# A minibinder against an Archangiaceae STAS/SEC14 domain-containing protein

A tyrosine was the only aromatic residue in the site studied on this target, a STAS/SEC14 domain-containing protein from Archangiaceae. It sat in a helical stretch rich in leucine and valine, with positively charged side chains nearby.

Target sequence: MAGADGPRWANTVTPARFLSIDDTFWPLLVIRMHGSPTDEQYQDYLDMMTRYLRRGEAYTSIIDMSQAGVSTPGQRQLLADWCRENDRLLRERLLGTSFIVTSALQRLLVNVVFYLKPPTQPHIVVARWEQALPWAADRLEAAGFARHAAQVRRHPALRSAASGG

Starting binder: MTIEEFLEKYDKDEIINLAVEEYEEQVKKGNIDLDKIDNKPYMEKVQEEAFQEVIKKLEKREKQ

Backbone model:
């Protein structure tokens, strides 16, 4: 029974200030990237993602890259290997990923990465939270998480950003 | 070689790494106008130029 709740550290602020992982709205998982992690920190992030993936529940992710630095070639390889190793579980459990990309440099980089190796699960690349949250809620609703989808649509981030419509 | 032939011949992870390096270098040098990244013809030109530089680097490595 103890393993059914997932990792406890996942409900707190990041173990380092380069990453934050927020599962308050599970099955919505929010990752915010701040600056440039070391390769060791990046591996720790993937280990955390593996734990969520092995939790056994379907979920959707928002990855906020608005404060992210440029990933290293080693980090890109670690991610590619991780996706390959976890392909079956990702297909079964990851409902989709919203990538929030506001930096011009990150948009250039994401553009070429996704051009050459597009993610295999549903995804969207957007500039703002008010685009990411409704898309994520739609993923949850389609999978039968209507109550959680409603909570995601009321997420506080939509209040602060819903000014220009 | 054509960009299509290039994309089929080489490992995509290697292409990505070199293209990212090329974009980073060109941004650092100020050779990419970040206010124009939403302009499709401009970005197609920028991407094509970056891929041509990556092709040159990979072809040079094969001759060594």
């Amino acid at each position: 029974m103890a393993g059914a709740d997932g990792p406890r550290w996942a409900n707190t602020v990041t173990p380092a200030r380069f990453l934050s992982i927020d599962d308050t709205f599970w099955p919505l998982l929010v990752i915010r990237m701040h600056g440039s992690p070391t390769d060791e920190q990046y591996q720790d992030y993937l280990d955390m993602m593996t734990r969520y993936l092995r939790r056994g529940e379907a979920y959707t992710s928002i990855i906020d890259m608005s404060q992210a630095g440029v990933s290293t070639p080693g980090q890109r390889q670690l991610l590619a290997d991780w996706c390959r190793e976890n392909d079956r579980l990702l297909r079964e459990r990851l409902l989709g990923t919203s990538f929030i990309v506001t930096s011009a440099l990150q948009r250039l980089l994401v553009n070429v990465v996704f051009y050459l190796k597009p993610p295999t699960q549903p995804h969207i690349v957007v500039a703002r939270w008010e685009q990411a949250l409704p898309w994520a809620a739609d993923r949850l609703e389609a999978a039968g998480f209507a109550r959680h989808a409603a909570q995601v649509r009321r997420h506080p981030a939509l209040r602060s950003a819903a000014s220009g419509g | 070689m054509t960009i299509e032939e290039f994309l089929e011949k080489y490992d995509k992870d290697e292409i990505i790494n070199l293209a990212v390096e090329e974009y980073e270098e060109q941004v650092k040098k100020g050779n990419i106008d970040l206010d124009k990244i939403d302009n499709k013809p401009y970005m197609e030109k920028v991407q094509e130029e970056a891929f041509q530089e990556v092709i040159k680097k990979l072809e040079k490595r094969e001759k060594q």

All structures and outcomes came from computation, and none was measured in an experiment. The binder had three helices and 64 residues, and every residue numbered 70 or higher below belongs to the target. Each candidate was compared with the parent sequence, meaning the best design up to that point.

## The helices facing target residues L108 to L116

Y23->L, in binder helix 2, ranked about the same and was not kept. Leucine lay against L108, L109 and V112 as tyrosine had, suggesting that this nonpolar patch did not require an aromatic ring. Elsewhere, Q47 gained a hydrogen bond to the backbone of N111, while V20 left R76.

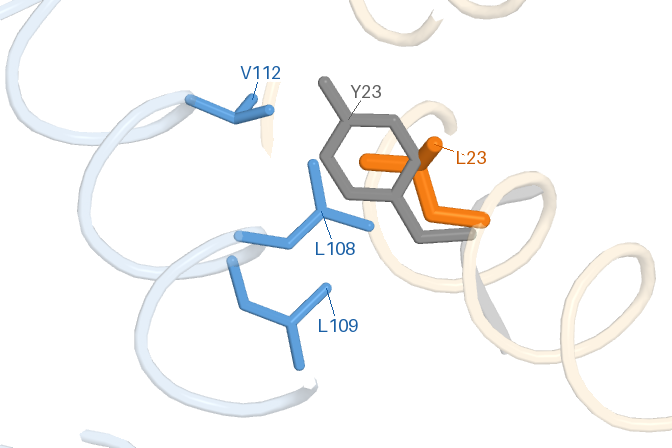
Y23->L beside target L108, L109 and V112, with the old binder laid onto the new pose, the old side chain gray, the new one orange and target residues blue. Only one of the repeated predictions is pictured each time, with dashes for its possible hydrogen bonds; only those that persist from model to model count as bonds in the text.

With L7->G in helix 1, predicted binding was weaker. Leucine had only grazed Y115 and L116, and glycine made no lasting contact. N17 and V20 also lost their hold on R76. Glycine favors helices poorly, so the swap may have loosened the binder's fold.

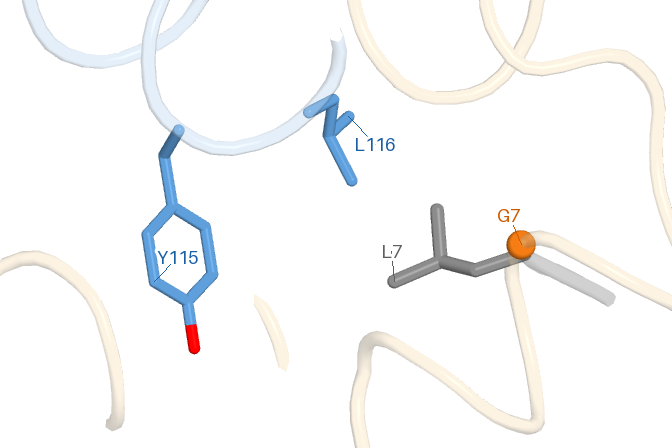
L7->G near target Y115 and L116.

F51->R, in helix 3, ranked worse. Phenylalanine had rested on V112 and Y115, whereas arginine met Y115 and L116, and the salt bridge from D13 to K117 disappeared. A charged group was probably a poor match for this greasy surface.

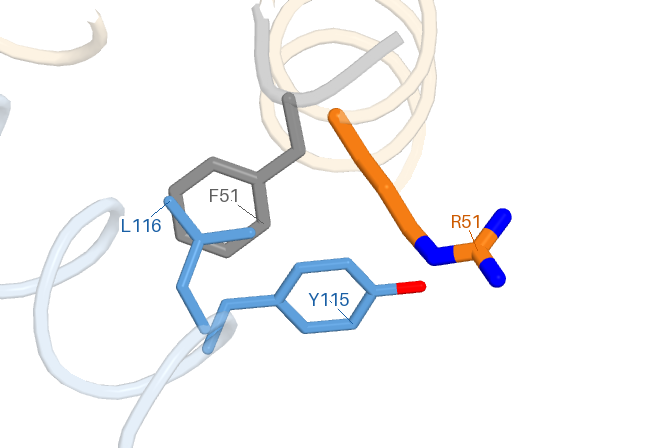
F51->R with target Y115 and L116, the old binder overlaid on the new pose.

## The loop and helices around target R107 and L108

The candidate combining I37->V in the loop with Q47->H in helix 3 ranked far worse. The shorter valine kept A104 but no longer reached R107, and I32 came away from L108. Histidine only brushed L108 and V112, much as glutamine had brushed Y115. Looser loop packing may have been responsible, though neither swap was tested alone.

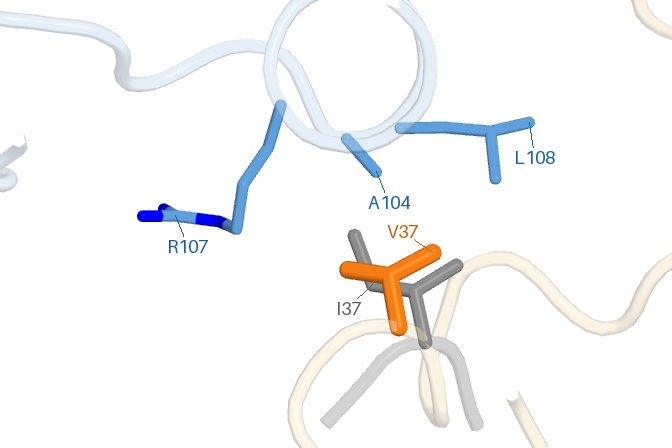
I37->V with target A104, R107 and L108.

Pairing Y23->L with Q47->H was predicted to be advantageous, and this candidate became the parent sequence. L23 retained L108, L109 and V112. Where glutamine had hardly engaged the target, H47 settled against L108, N111 and V112 and hydrogen-bonded to the L108 backbone. Since Y23->L alone had been neutral, histidine appeared to supply the gain, perhaps using room left by the smaller leucine.

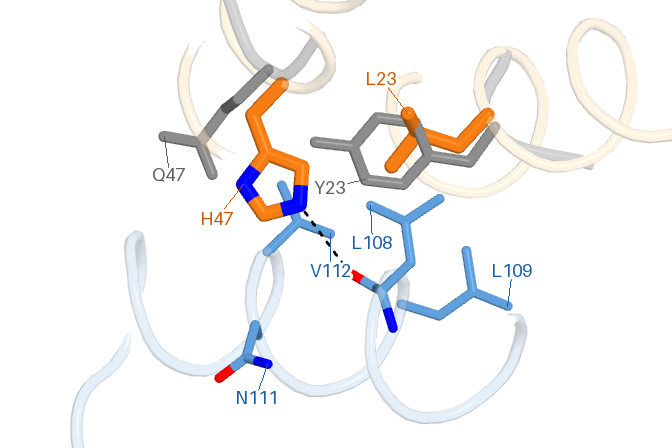
Y23->L and Q47->H with target L108, L109, N111 and V112, the old binder overlaid on the new pose.

I37->F made predicted binding much weaker. Isoleucine had touched both A104 and R107, but phenylalanine kept only R107. Taken with the earlier valine, this suggested that the loop position needed a side chain of a particular size and shape.

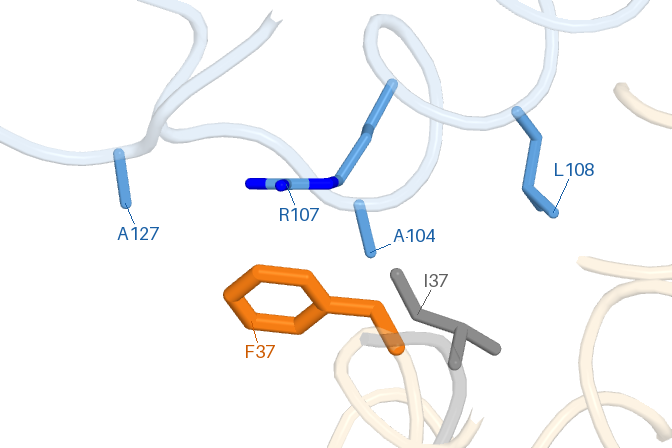
I37->F among target A104, R107, L108 and A127.

## Helices 2 and 3 along target residues L105 to K117

I16->W, in helix 2, was predicted to be strongly damaging. Isoleucine had fitted against V113, L116 and K117. Tryptophan exchanged K117 for V112, and E24 lost L109 farther along the helix, so the bulky ring may have shifted how that helix sat.

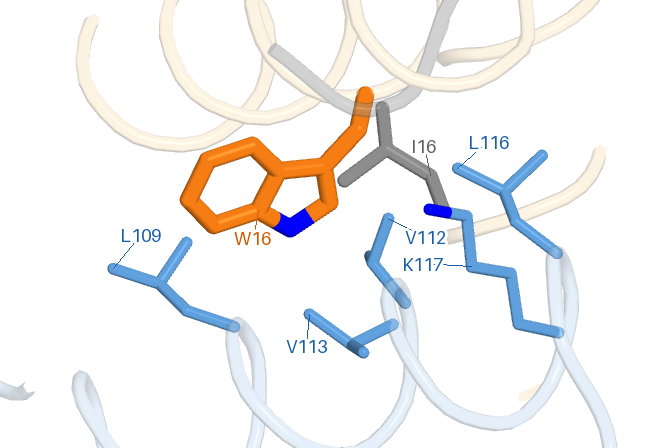
I16->W with target V112, V113, L116 and K117.

Together, D13->E and H47->Y ranked far worse. Glutamate preserved the salt bridge to K117. Tyrosine still covered L108, N111 and V112 but lacked histidine's hydrogen bond to the backbone, and the salt bridge from D38 to R107 also broke. These losses pointed toward position 47, without clearing the other swap.

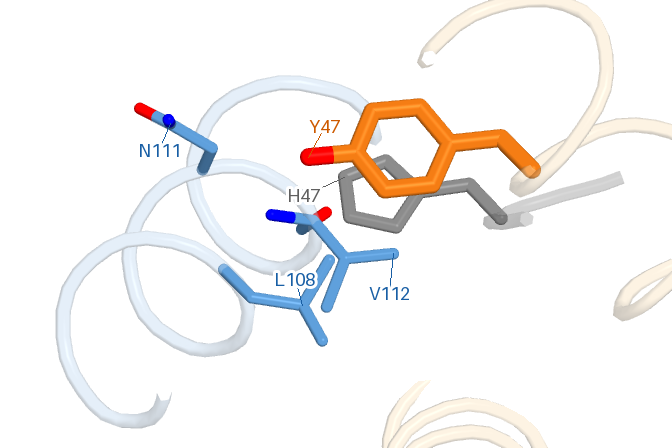
H47->Y against target L108, N111 and V112.

Predicted binding weakened with M43->V in helix 3. Methionine had reached N111, while valine merely skimmed L108, and H47 stopped packing against L108. A short, branched side chain probably could not span the same gap.

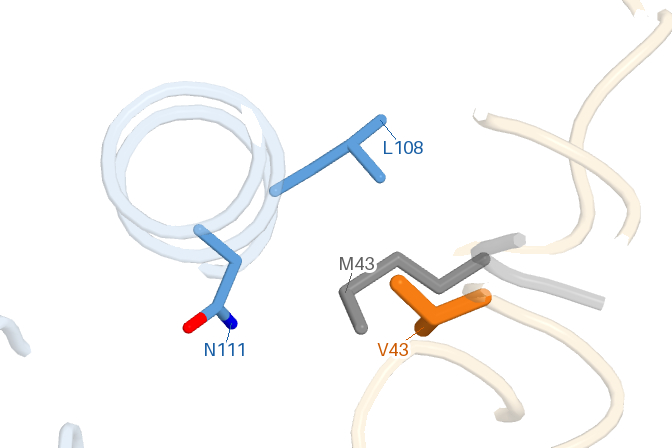
M43->V near target L108 and N111.

The swap L23->I ranked worse. Isoleucine held L108 and L109 but gave up V112, which both leucine and tyrosine had reached. Branching closer to the backbone seemed to cost useful reach, even with size unchanged.

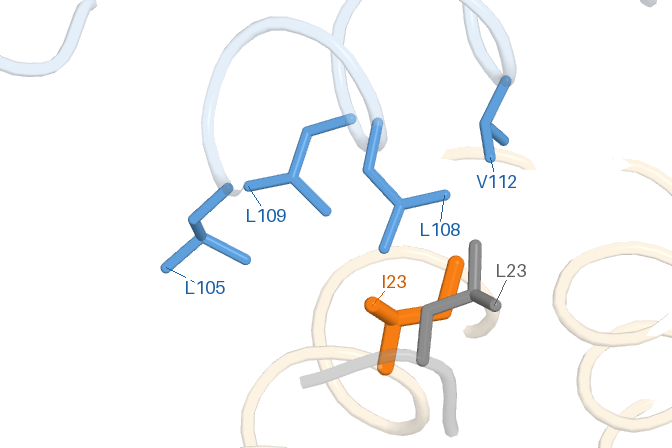
L23->I with target L105, L108, L109 and V112.

A candidate carrying K12->L and V27->P, both in helix 2, ranked far worse. K12 had lightly touched L116 and K117, and V27 had leaned on L105. The new complex could not be modelled reliably, leaving its contacts unknown. Proline lacks the backbone hydrogen that helices use for bonding, which made it the likelier cause.

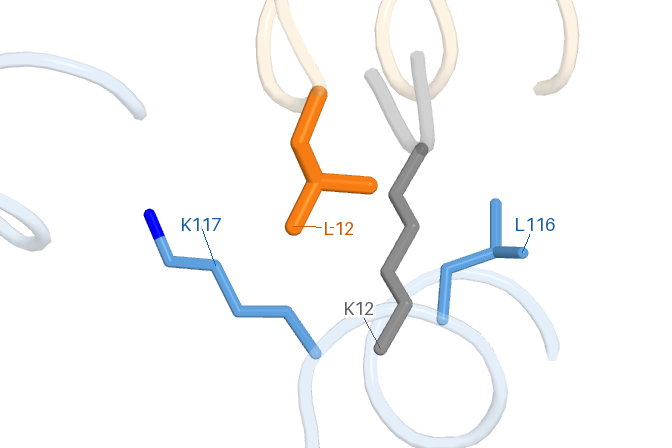
K12->L near target L116 and K117.

## The flanks at target A104 and Y115

L34->F in the loop, made with M43->Y, was predicted to be damaging. Phenylalanine added L105 to the existing A104 contact, and tyrosine stayed on N111. However, I32 lost L108, I37 lost R107 and E24 lost L109, as though one or both rings had displaced their neighbors.

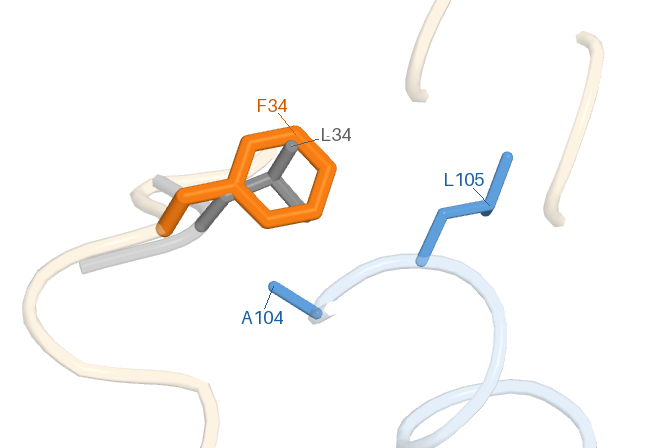
L34->F beside target A104 and L105, the old binder overlaid on the new pose.

Predicted binding was much weaker for I16->L with F51->E. In the parent sequence, I16 had covered V113, L116 and K117, and F51 had covered V112, Y115 and L116. No trustworthy arrangement emerged for the candidate. Placing a negative charge on that nonpolar patch was plausibly the greater cost, but the swaps were not separated.

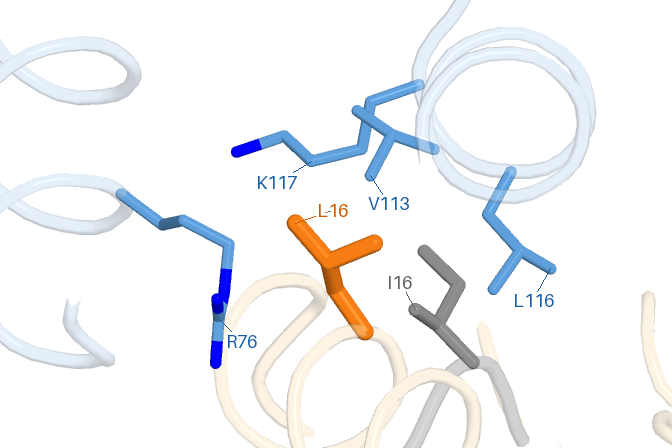
I16->L with target R76, V113, L116 and K117.

E24->Q combined with F51->S ranked far worse. Glutamine touched L109 just as glutamate had. Serine kept none of phenylalanine's contacts, and H47 lost its hydrogen bond to L108. Like the other replacements of F51, this was consistent with a need for a large nonpolar group there.

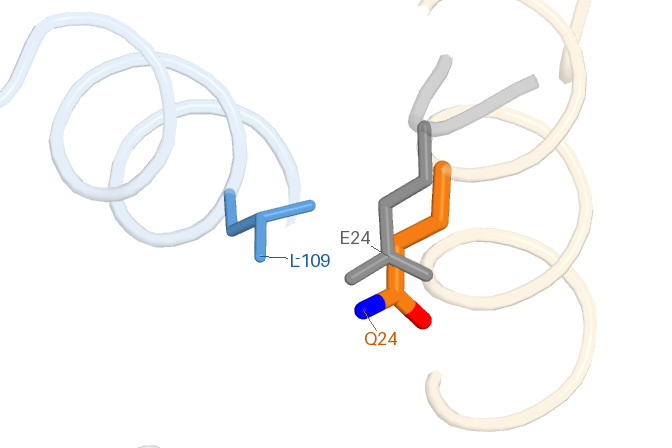
E24->Q next to target L109.

## The face of helix 2

V27->M was predicted to be very damaging. Methionine kept L105 and extended to A104, but E24 came off L109, M43 moved from N111 to L108, and H47 no longer packed against L108. N17 regained P73 and R76, so the mixed contact changes did not readily explain so large a drop.

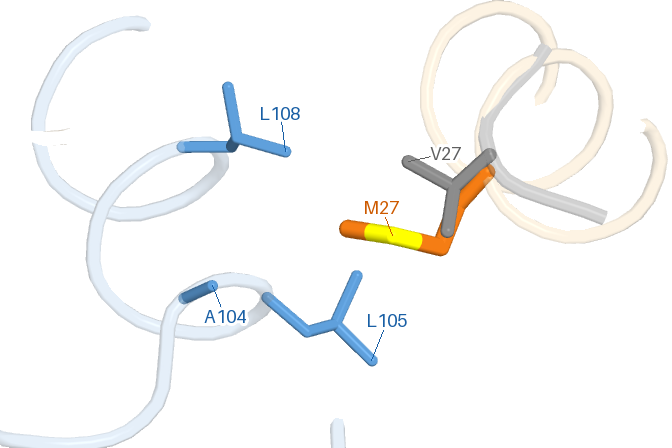
V27->M with target A104, L105 and L108, the old binder overlaid on the new pose.

E24->L gave stronger predicted binding and entered the parent sequence. Glutamate had touched L109, and leucine reached V70 as well, probably suiting these nonpolar neighbors better than a charge did. D13 gained contact with A80 and a salt bridge to R84, and N17 hydrogen-bonded to the P73 backbone, although L23, I32 and M43 each lost some packing.

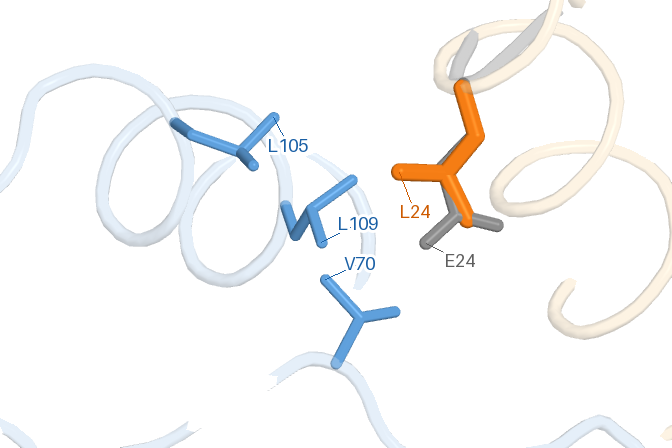
E24->L with target V70, L105 and L109, the old binder overlaid on the new pose.

The candidate with I15->V and A19->V ranked better, and both swaps were kept. Position 15 gave up its faint contact with L116. At position 19, valine sat against V112 and L116, which alanine had scarcely reached, so filling that space was the likelier source of the gain, though it was not tested alone. Helix 1 also engaged, with I3 on L116 and E4 on Y115, while L34 and I37 lost contact with L108.

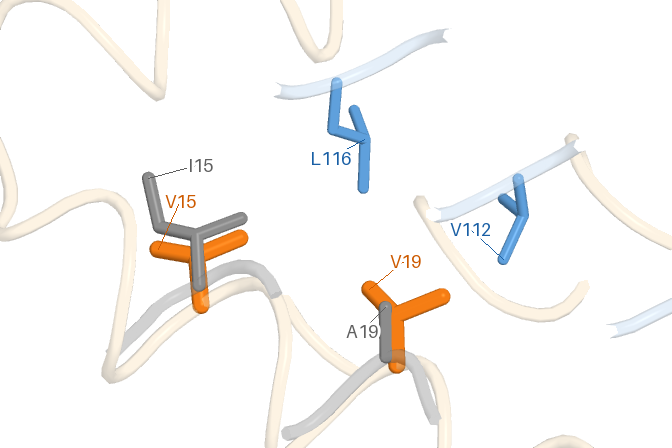
A19->V and I15->V beside target V112 and L116.

## The whole interface

The best design carried I15->V, A19->V, Y23->L, E24->L and Q47->H. It ranked far better than the starting binder, and its interface was predicted with confidence.

Final binder: MTIEEFLEKYDKDEVINLVVEELLEQVKKGNIDLDKIDNKPYMEKVHEEAFQEVIKKLEKREKQ

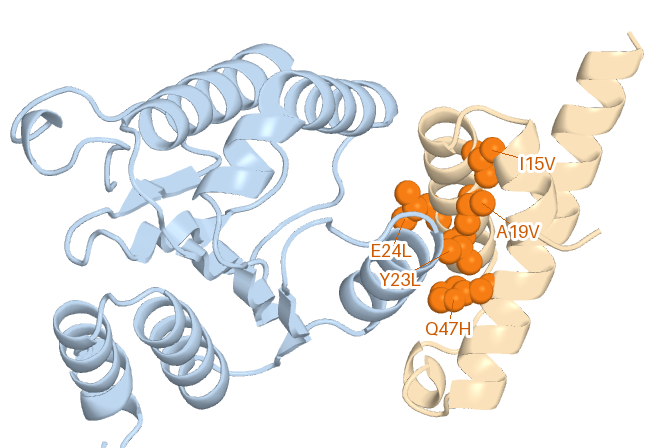
The final complex, with the target pale blue, the binder pale orange and side chains that differ from the start as orange spheres.

The predictions favored closely fitted nonpolar side chains along the target's L105 to L116 stretch: aliphatic residues at binder positions 16, 19, 23 and 24, a small valine at 27 and phenylalanine at 51. They also favored isoleucine at 37 against A104 and R107, methionine at 43 and, alongside L23, histidine at 47 bonded to the L108 backbone. Around this core, binder D13, E21 and D38 paired with the target's positive charges at R84 and K117, R76, and R107, respectively.

Candidates ranked worse when they carried polar or charged residues at 51, added bulk at 16, 27 or 37, or side chains branched near the backbone at 23 or 43. The predictions likewise argued against tyrosine at 47 and against glycine or proline within the helices, although the tyrosine and proline were only seen in paired swaps.